The target is small ribosomal subunit protein uS10: MSDNQRIRIRLKAFDHRLIDRSTREIVETARRTGAIIRGPILLPTKIERYTVLISPNIDKDARDQYEIRTHKRLVDISEPTDKTVDALMKLDLAAGVDVQIELLNKKSGA

The starting binder is a nanobody, numbered sequentially along its chain: DVQLQESGGGLVQAGGSLRLSCAASGSIDDFIVLGWWRQAPGKEREFVARILNNGRIGLADSVKGRFTISIDSAENTLALQMNRLKPEDTAVYYCFALDGRKYWGQGTQVTVSS

In silico complex, binder last:
């Protein structure tokens, strides 16, 4: 990794305990490699609500309602090293945590 | 969503060479890490080589000096040149990519006979 690079890590999961554990693992792993960590930031939970009408047993008084909660976390890594990326590559996170890593190695242009 | 497809595996005598290729369905410039892992029968998948998006290369100690990893941006492929192959190098070789998510190819068999 070069100087002035930042790594932004976005985590999403349906299980808040799982995402917090995975976030902690990422932060501790990156910190051990000498990187500077900003966060974790708890982003607003996405809530999607569904009503399912069951044919042929449509019963609006007993209709199935459910919600899907997507928990989100943000971690920024300043001054990541090659060891930081190697550690993240080898890190096994629990199934059910979606991790997206973005390199912020160039200024955003307008 | 991203698909990785390995090619170039086969049977080779000890001391020989093989070149593996990995074609990606998306741009390989979008990944933080591109690399190769391998799995011998009855063993866990082990790291072989990786190249970072800044061009820095890392190799497992067991393959240093014998294997070379490279990117062909024009062909959108990752390559692994394997020289001085040993029977211990026999494994299924997997192409690997990381953009936050881990992507694996289906694997290509490399068999090194003595």
């Amino acid at each position: 990794m070069s100087d002035n690079q930042r790594i932004r890590i976005r985590l999403k999961a349906f299980d808040h305990r799982l995402i917090d554990r995975s976030t902690r693992e990422i932060v501790e792993t990156a910190r051990r490699t000498g990187a500077i960590i900003r966060g974790p930031i708890l982003l607003p939970t996405k809530i999607e609500r569904y009503t399912v009408l069951i044919s042929p047993n449509i019963d609006k008084d007993a209709r199935d309602q459910y919600e899907i909660r997507t928990h989100k976390r943000l971690v920024d890594i300043s001054e990541p090293t090659d060891k930081t990326v190697d550690a993240l590559m080898k890190l096994d996170l629990a199934a059910g945590v979606d991790v997206q890593i973005e390199l912020l190695n160039k200024k955003s242009g307008a | 969503d991203v698909q990785l497809q390995e090619s170039g595996g086969g049977l080779v005598q000890a001391g020989g060479s093989l070149r593996l290729s990995c074609a990606a369905s998306g741009s390989i410039d979008d990944f933080i890490v591109l690399g190769w892992w391998r799995q011998a029968p009855g063993k866990e998948r082990e790291f072989v080589a990786r190249i970072l998006n800044n061009g820095r290369i890392g190799l497992a100690d067991s393959v240093k000096g014998r294997f070379t990893i490279s990117i062909d941006s024009a062909e959108n492929t990752l390559a692994l040149q394997m020289n001085r192959l040993k029977p211990e190098d026999t494994a299924v070789y997997y192409c690997f990519a990381l953009d936050g998510r881990k992507y694996w190819g289906q694997g290509t068999q490399v068999t090194v006979s003595s």

The site combines a target helix, carrying Asp82, Val85, Asp86 and Met89, with a strand that includes Asp98 and Ile101. The binder's Val33, Phe47, Phe96 and Leu98 surround that methionine, while Arg50 and Arg56 pair with the helix aspartates and CDR3 reaches the strand. All structures and binding effects here are computed, not measured.

## Candidate 1: positions 54, 100 and 101

With valine in place of Asn54, leucine in place of Gly100 and valine in place of Arg101, much predicted affinity is lost. No reliable pose emerges. The first two positions only graze the target beforehand, whereas Arg101 makes a salt bridge to target Asp98 that valine cannot. That may matter, but the three effects cannot be separated.

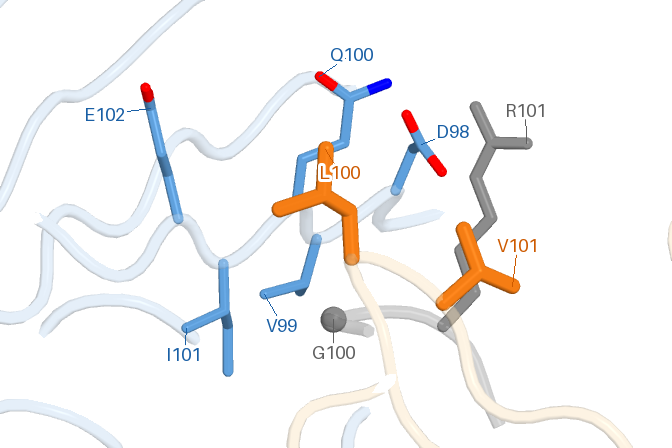
Leucine for Gly100 and valine for Arg101, overlaid on the earlier pose near target Asp98 to Glu102, with old side chains gray, new ones orange and target residues blue. Dashes in these pictures mark polar contacts in a single prediction; the text follows the consensus of the predictions, so the two can differ.

## Candidate 2: positions 50, 53 and 100

Glutamine in place of Arg50, lysine in place of Asn53 and leucine in place of Gly100 give far inferior predicted binding to the best design so far. The binder cannot be placed reliably. Glutamine lacks the charge that pairs Arg50 with target Asp86, and leucine may crowd the target strand, though neither is tested alone.

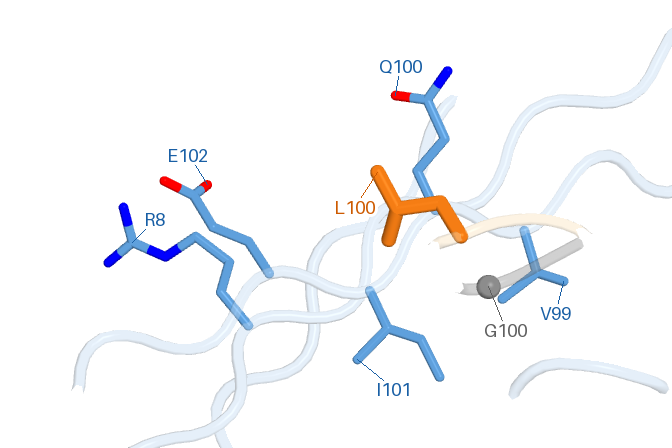
Leucine for Gly100, overlaid on the earlier pose near target Arg8 and Val99 to Glu102.

## Candidate 3: position 52

For tyrosine in place of Leu52, the computed call is strongly unfavorable. This CDR2 leucine rests against target Asp82 and Val85, and the variant has no dependable pose. A rigid phenol ring may fit poorly against the helix.

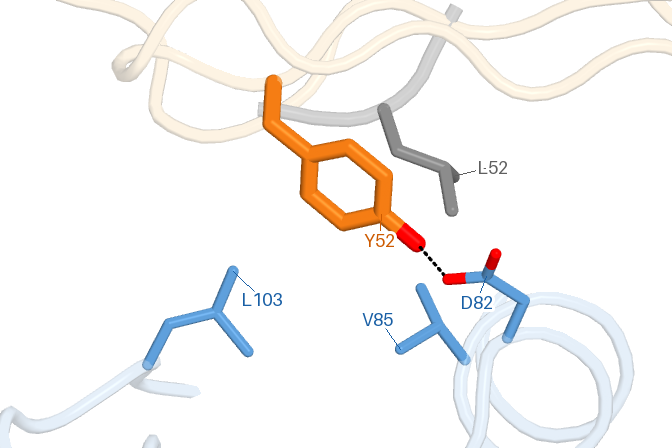
Tyrosine for Leu52, with target Asp82, Val85 and Leu103.

## Candidate 4: position 98

Alanine in place of Leu98 costs a great deal of predicted affinity, leaving the pose uncertain. This CDR3 leucine lies against target Met89, and a methyl group probably cannot supply the same hydrophobic cover.

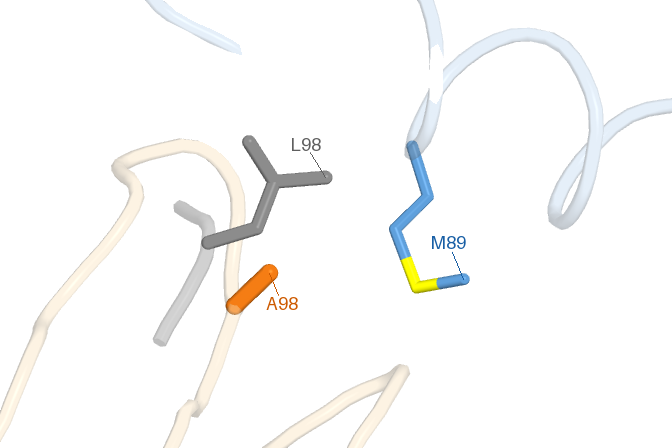
Alanine for Leu98, with target Met89.

## Candidate 5: position 54

With arginine in place of Asn54, modelled binding is indistinguishable from that of the best design so far. The asparagine brushes target Ser2 and Asp82, and the arginine merely brushes target Gln5. Contacts shift elsewhere without net benefit, so this position looks peripheral, and Asn54 stays.

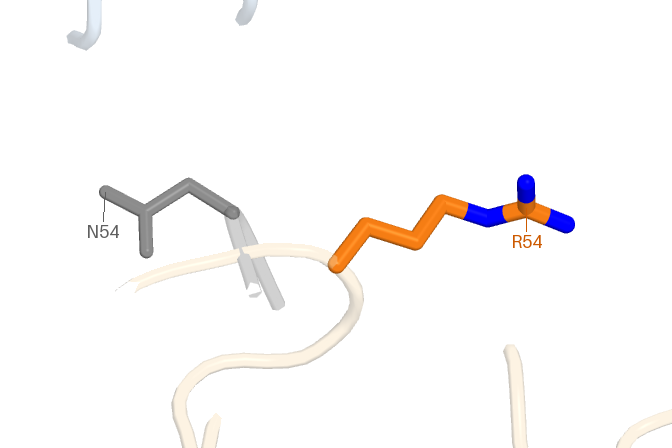
Arginine for Asn54, with the old binder overlaid on the new pose and no target residue near enough to draw.

## Candidate 6: position 52

Phenylalanine in place of Leu52 is predicted to be strongly unfavorable. As with tyrosine, no convincing pose results. Removing the hydroxyl does not help, which suggests that the ring itself fits badly where leucine meets target Asp82 and Val85.

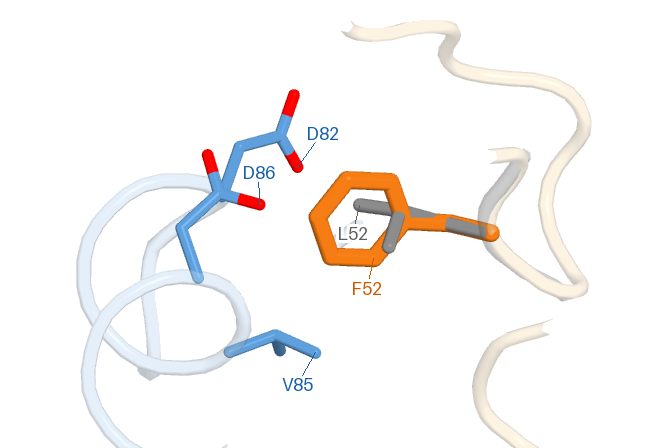
Phenylalanine for Leu52, overlaid on the earlier pose near target Asp82, Val85 and Asp86.

## Candidate 7: positions 96, 98 and 101

With tyrosine in place of Phe96, isoleucine in place of Leu98 and threonine in place of Arg101, predicted affinity falls sharply. The binder's placement becomes unreliable. Two mutations reshape the hydrophobic surface against target Met89, and the third removes the charge facing target Asp98; any could be responsible.

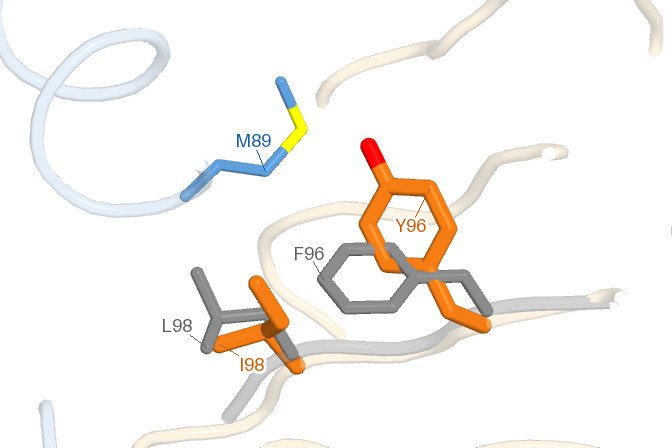
Isoleucine for Leu98 and tyrosine for Phe96, overlaid on the earlier pose near target Met89.

## Candidate 8: position 33

Isoleucine in place of Val33 gives superior predicted binding. The CDR1 valine contacts target Met89, while isoleucine, one carbon larger, reaches Val85 as well, plausibly filling the space against the helix better. Binder Arg50 gains a salt bridge to target Asp82, though binder Leu98 leaves Met89. This becomes the best design so far.

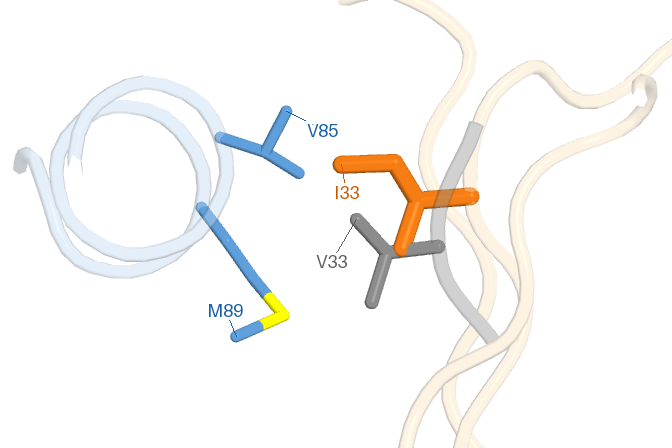
Isoleucine for Val33, with target Val85 and Met89.

## Candidate 9: positions 99, 100 and 101

For asparagine in place of Asp99, serine in place of Gly100 and phenylalanine in place of Arg101, the computed call is strongly unfavorable. There is no trustworthy pose. Beforehand, Asp99 shares a backbone hydrogen bond with target Ile101, and the other two only skim the strand. Rewriting three consecutive residues may distort CDR3, but the contacts identify no culprit.

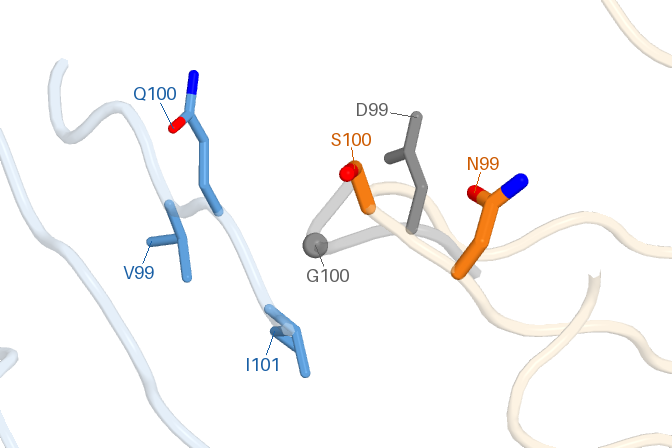
Serine for Gly100 and asparagine for Asp99, with target Val99, Gln100 and Ile101.

## Candidate 10: position 32

With aspartate in place of Ile32, predicted affinity is gained. The isoleucine lies along target Ile101, Glu102 and Leu103. Aspartate keeps the Leu103 contact and hydrogen-bonds to its backbone, while binder Asn53 now bonds to that backbone and to target Gln5 and Asn105. An exposed strand edge suits such polar partners, and they apparently outweigh the lost backbone bond from binder Asp99. Asp32 joins Ile33 in the best design so far.

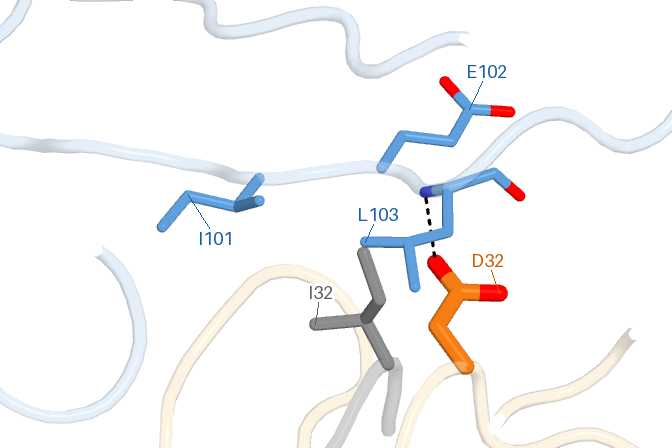
Aspartate for Ile32, with target Ile101, Glu102 and Leu103.

## Candidate 11: positions 50, 54 and 98

Serine in place of Arg50, valine in place of Asn54 and isoleucine in place of Leu98 give far inferior modelled binding. Serine loses the salt bridge to target Asp86 and the contact with Met89, and valine remains peripheral. Ile98 touches target Met89 and Ile101, but the pose shifts, taking binder Ile33 and Phe47 off the methionine. Losing the arginine is a plausible cause, though not an isolated one.

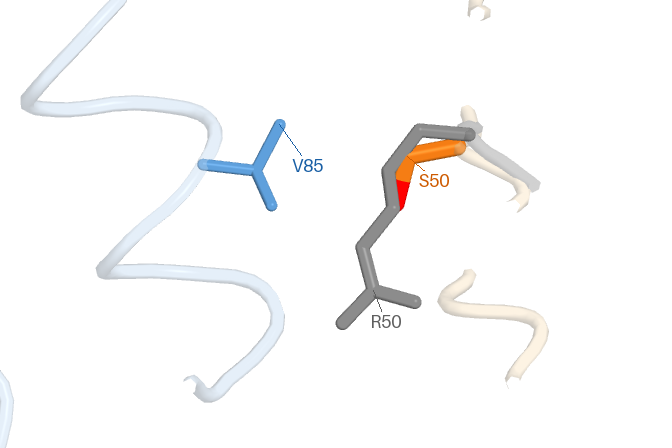
Serine for Arg50 near target Val85, with the old binder overlaid on the new pose.

## Candidate 12: position 101

Asparagine in place of Arg101 is predicted to be strongly unfavorable. In the best design so far, the arginine pairs with target Asp98 and leans on Gln100; asparagine offers only a hydrogen bond to Gln100. This lone mutation suggests that reach and positive charge matter here, consistent with the earlier combinations that replace Arg101.

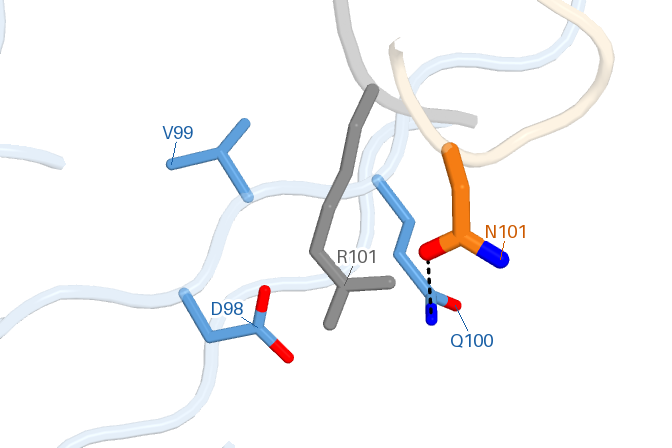
Asparagine for Arg101, with target Asp98, Val99 and Gln100.

## Candidate 13: position 53

With threonine in place of Asn53, predicted affinity is lost. The asparagine hydrogen-bonds to target Gln5, Asn105 and the Leu103 backbone, whereas threonine makes no lasting contact. It is probably too short to stand in for an amide that both donates and accepts.

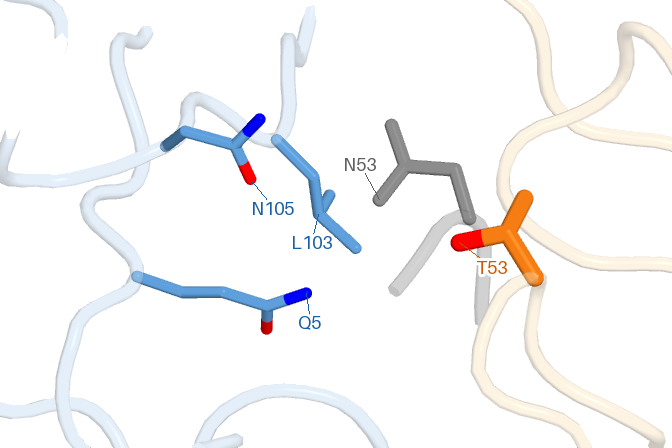
Threonine for Asn53, with target Gln5, Leu103 and Asn105.

## Candidate 14: position 32

Threonine in place of Asp32 gives inferior predicted binding. It still touches target Leu103, but its hydrogen bond goes to the backbone of Ile101 instead. Binder Asp99 regains its backbone bond, while Asn53 loses its bonds to target Gln5 and Leu103. Aspartate's advantage may therefore lie partly in supporting the Asn53 network.

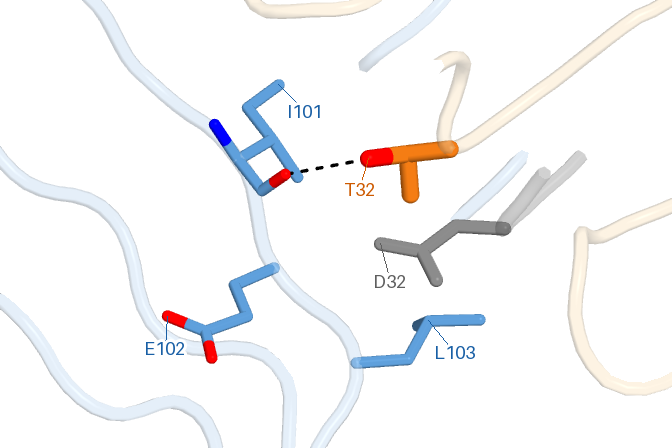
Threonine for Asp32, with target Ile101, Glu102 and Leu103.

## Candidate 15: position 29

For glutamate in place of Asp29, the computed call is neutral. Neither side chain at this CDR1 position engages the target consistently, and the charge is unchanged. Asp29 stays.

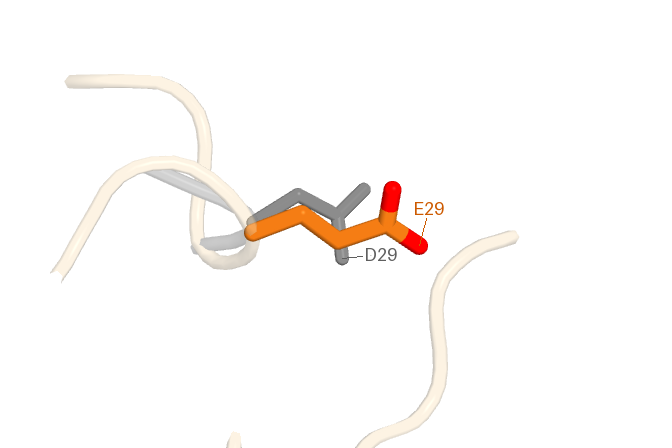
Glutamate for Asp29, with no target residue near enough to draw.

## Candidate 16: position 99

With arginine in place of Asp99, predicted affinity is neither gained nor lost. In this background neither residue holds a contact with the target, which probably explains why even a charge reversal is tolerated. Asp99 stays.

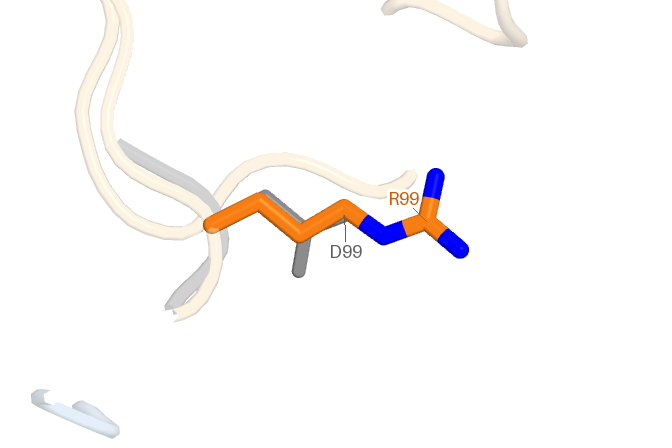
Arginine for Asp99, with no target residue near enough to draw.

## Candidate 17: position 96

Serine in place of Phe96 gives modelled binding on a par with the best design so far. The ring rests on target Met89, which serine hardly reaches. Binder Phe47 moves from Met89 to target Asp86, and binder Glu44 gains a salt bridge to target Lys90, so rearrangement may compensate. The mutation is not adopted here.

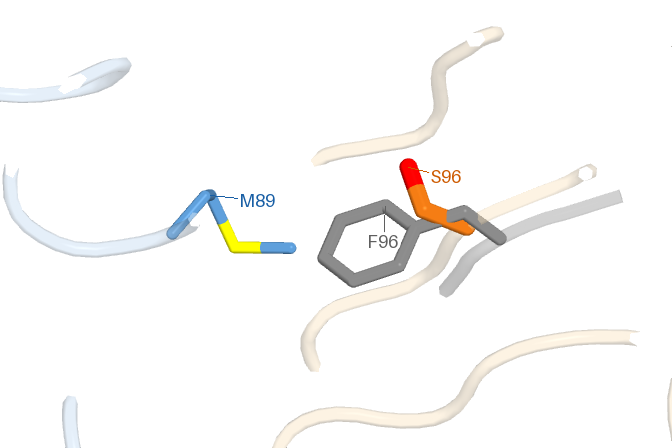
Serine for Phe96, with target Met89.

## Candidate 18: positions 56, 96 and 102

Glycine in place of Arg56, serine in place of Phe96 and arginine in place of Lys102 are together predicted to be favorable. Glycine gives up salt bridges to target Asp3 and Asp82, and serine again only grazes Met89. Lys102 bonds to the backbone of target Met89 and Leu91; arginine bonds to that of Leu88 and Leu91, touching Ile101 as well as Met89. A guanidinium suits the carbonyls exposed at a helix end.

The framework also settles differently, with binder Trp37 bonding to target Asp86 and Arg45 to Lys90, while Ile33 and Phe47 leave Met89. Ser96 alone is neutral, but the gain cannot be assigned to any one mutation. All three are kept.

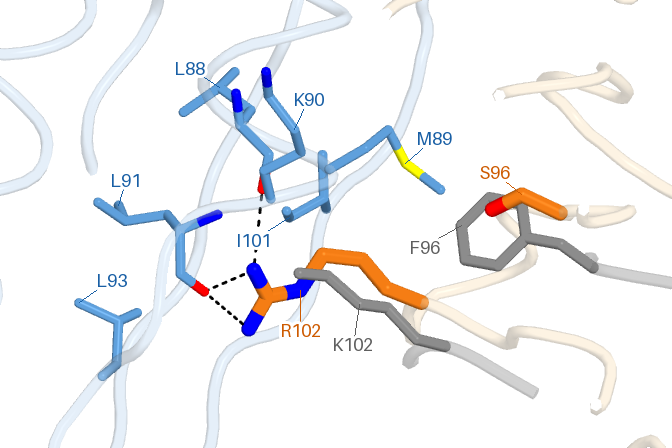
Arginine for Lys102 and serine for Phe96, with target Leu88 to Leu91, Leu93 and Ile101.

## The resulting design

The best design overall carries Asp32, Ile33, Gly56, Ser96 and Arg102. It has a confidently modelled interface and is predicted to bind far better than the starting nanobody.

Its sequence is: DVQLQESGGGLVQAGGSLRLSCAASGSIDDFDILGWWRQAPGKEREFVARILNNGGIGLADSVKGRFTISIDSAENTLALQMNRLKPEDTAVYYCSALDGRRYWGQGTQVTVSS

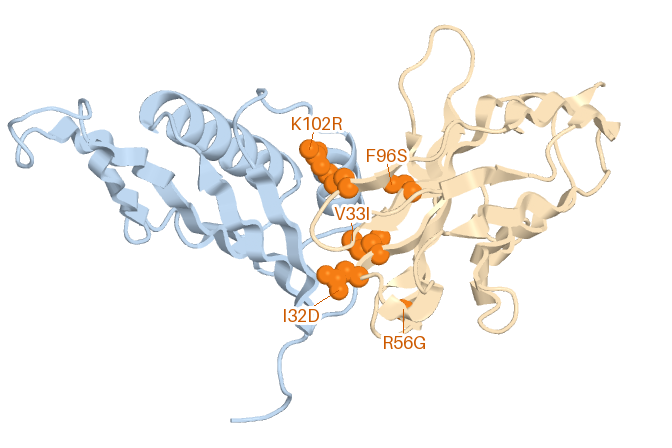
The final complex, target pale blue and binder pale orange, with side chains that differ from the start as orange spheres.

## What this target wants

On the helix, the predictions favor hydrophobic cover for target Val85 and Met89. Binder Ile33 takes the valine, and Trp37, Leu98, Arg102 and Trp104 share the methionine, without needing a ring at position 96.

On the strand, they favor polar partners: binder Asp32 and Asn53 for the backbone of target Leu103, with Asn53 also reaching Asn105. Binder Gly100 makes a backbone bond to target Ile101.

They also favor long, positive side chains, most clearly binder Arg101 facing target Asp98. Arg50 by the helix aspartates and Arg102 at the helix end fit that picture, though neither is tested alone.

The predictions argue against aromatic rings at binder position 52, alanine at 98, threonine at 32 or 53, and removing the charge at 101. Positions 29, 54 and 99 accept the single mutations tried, but offer no computed gain.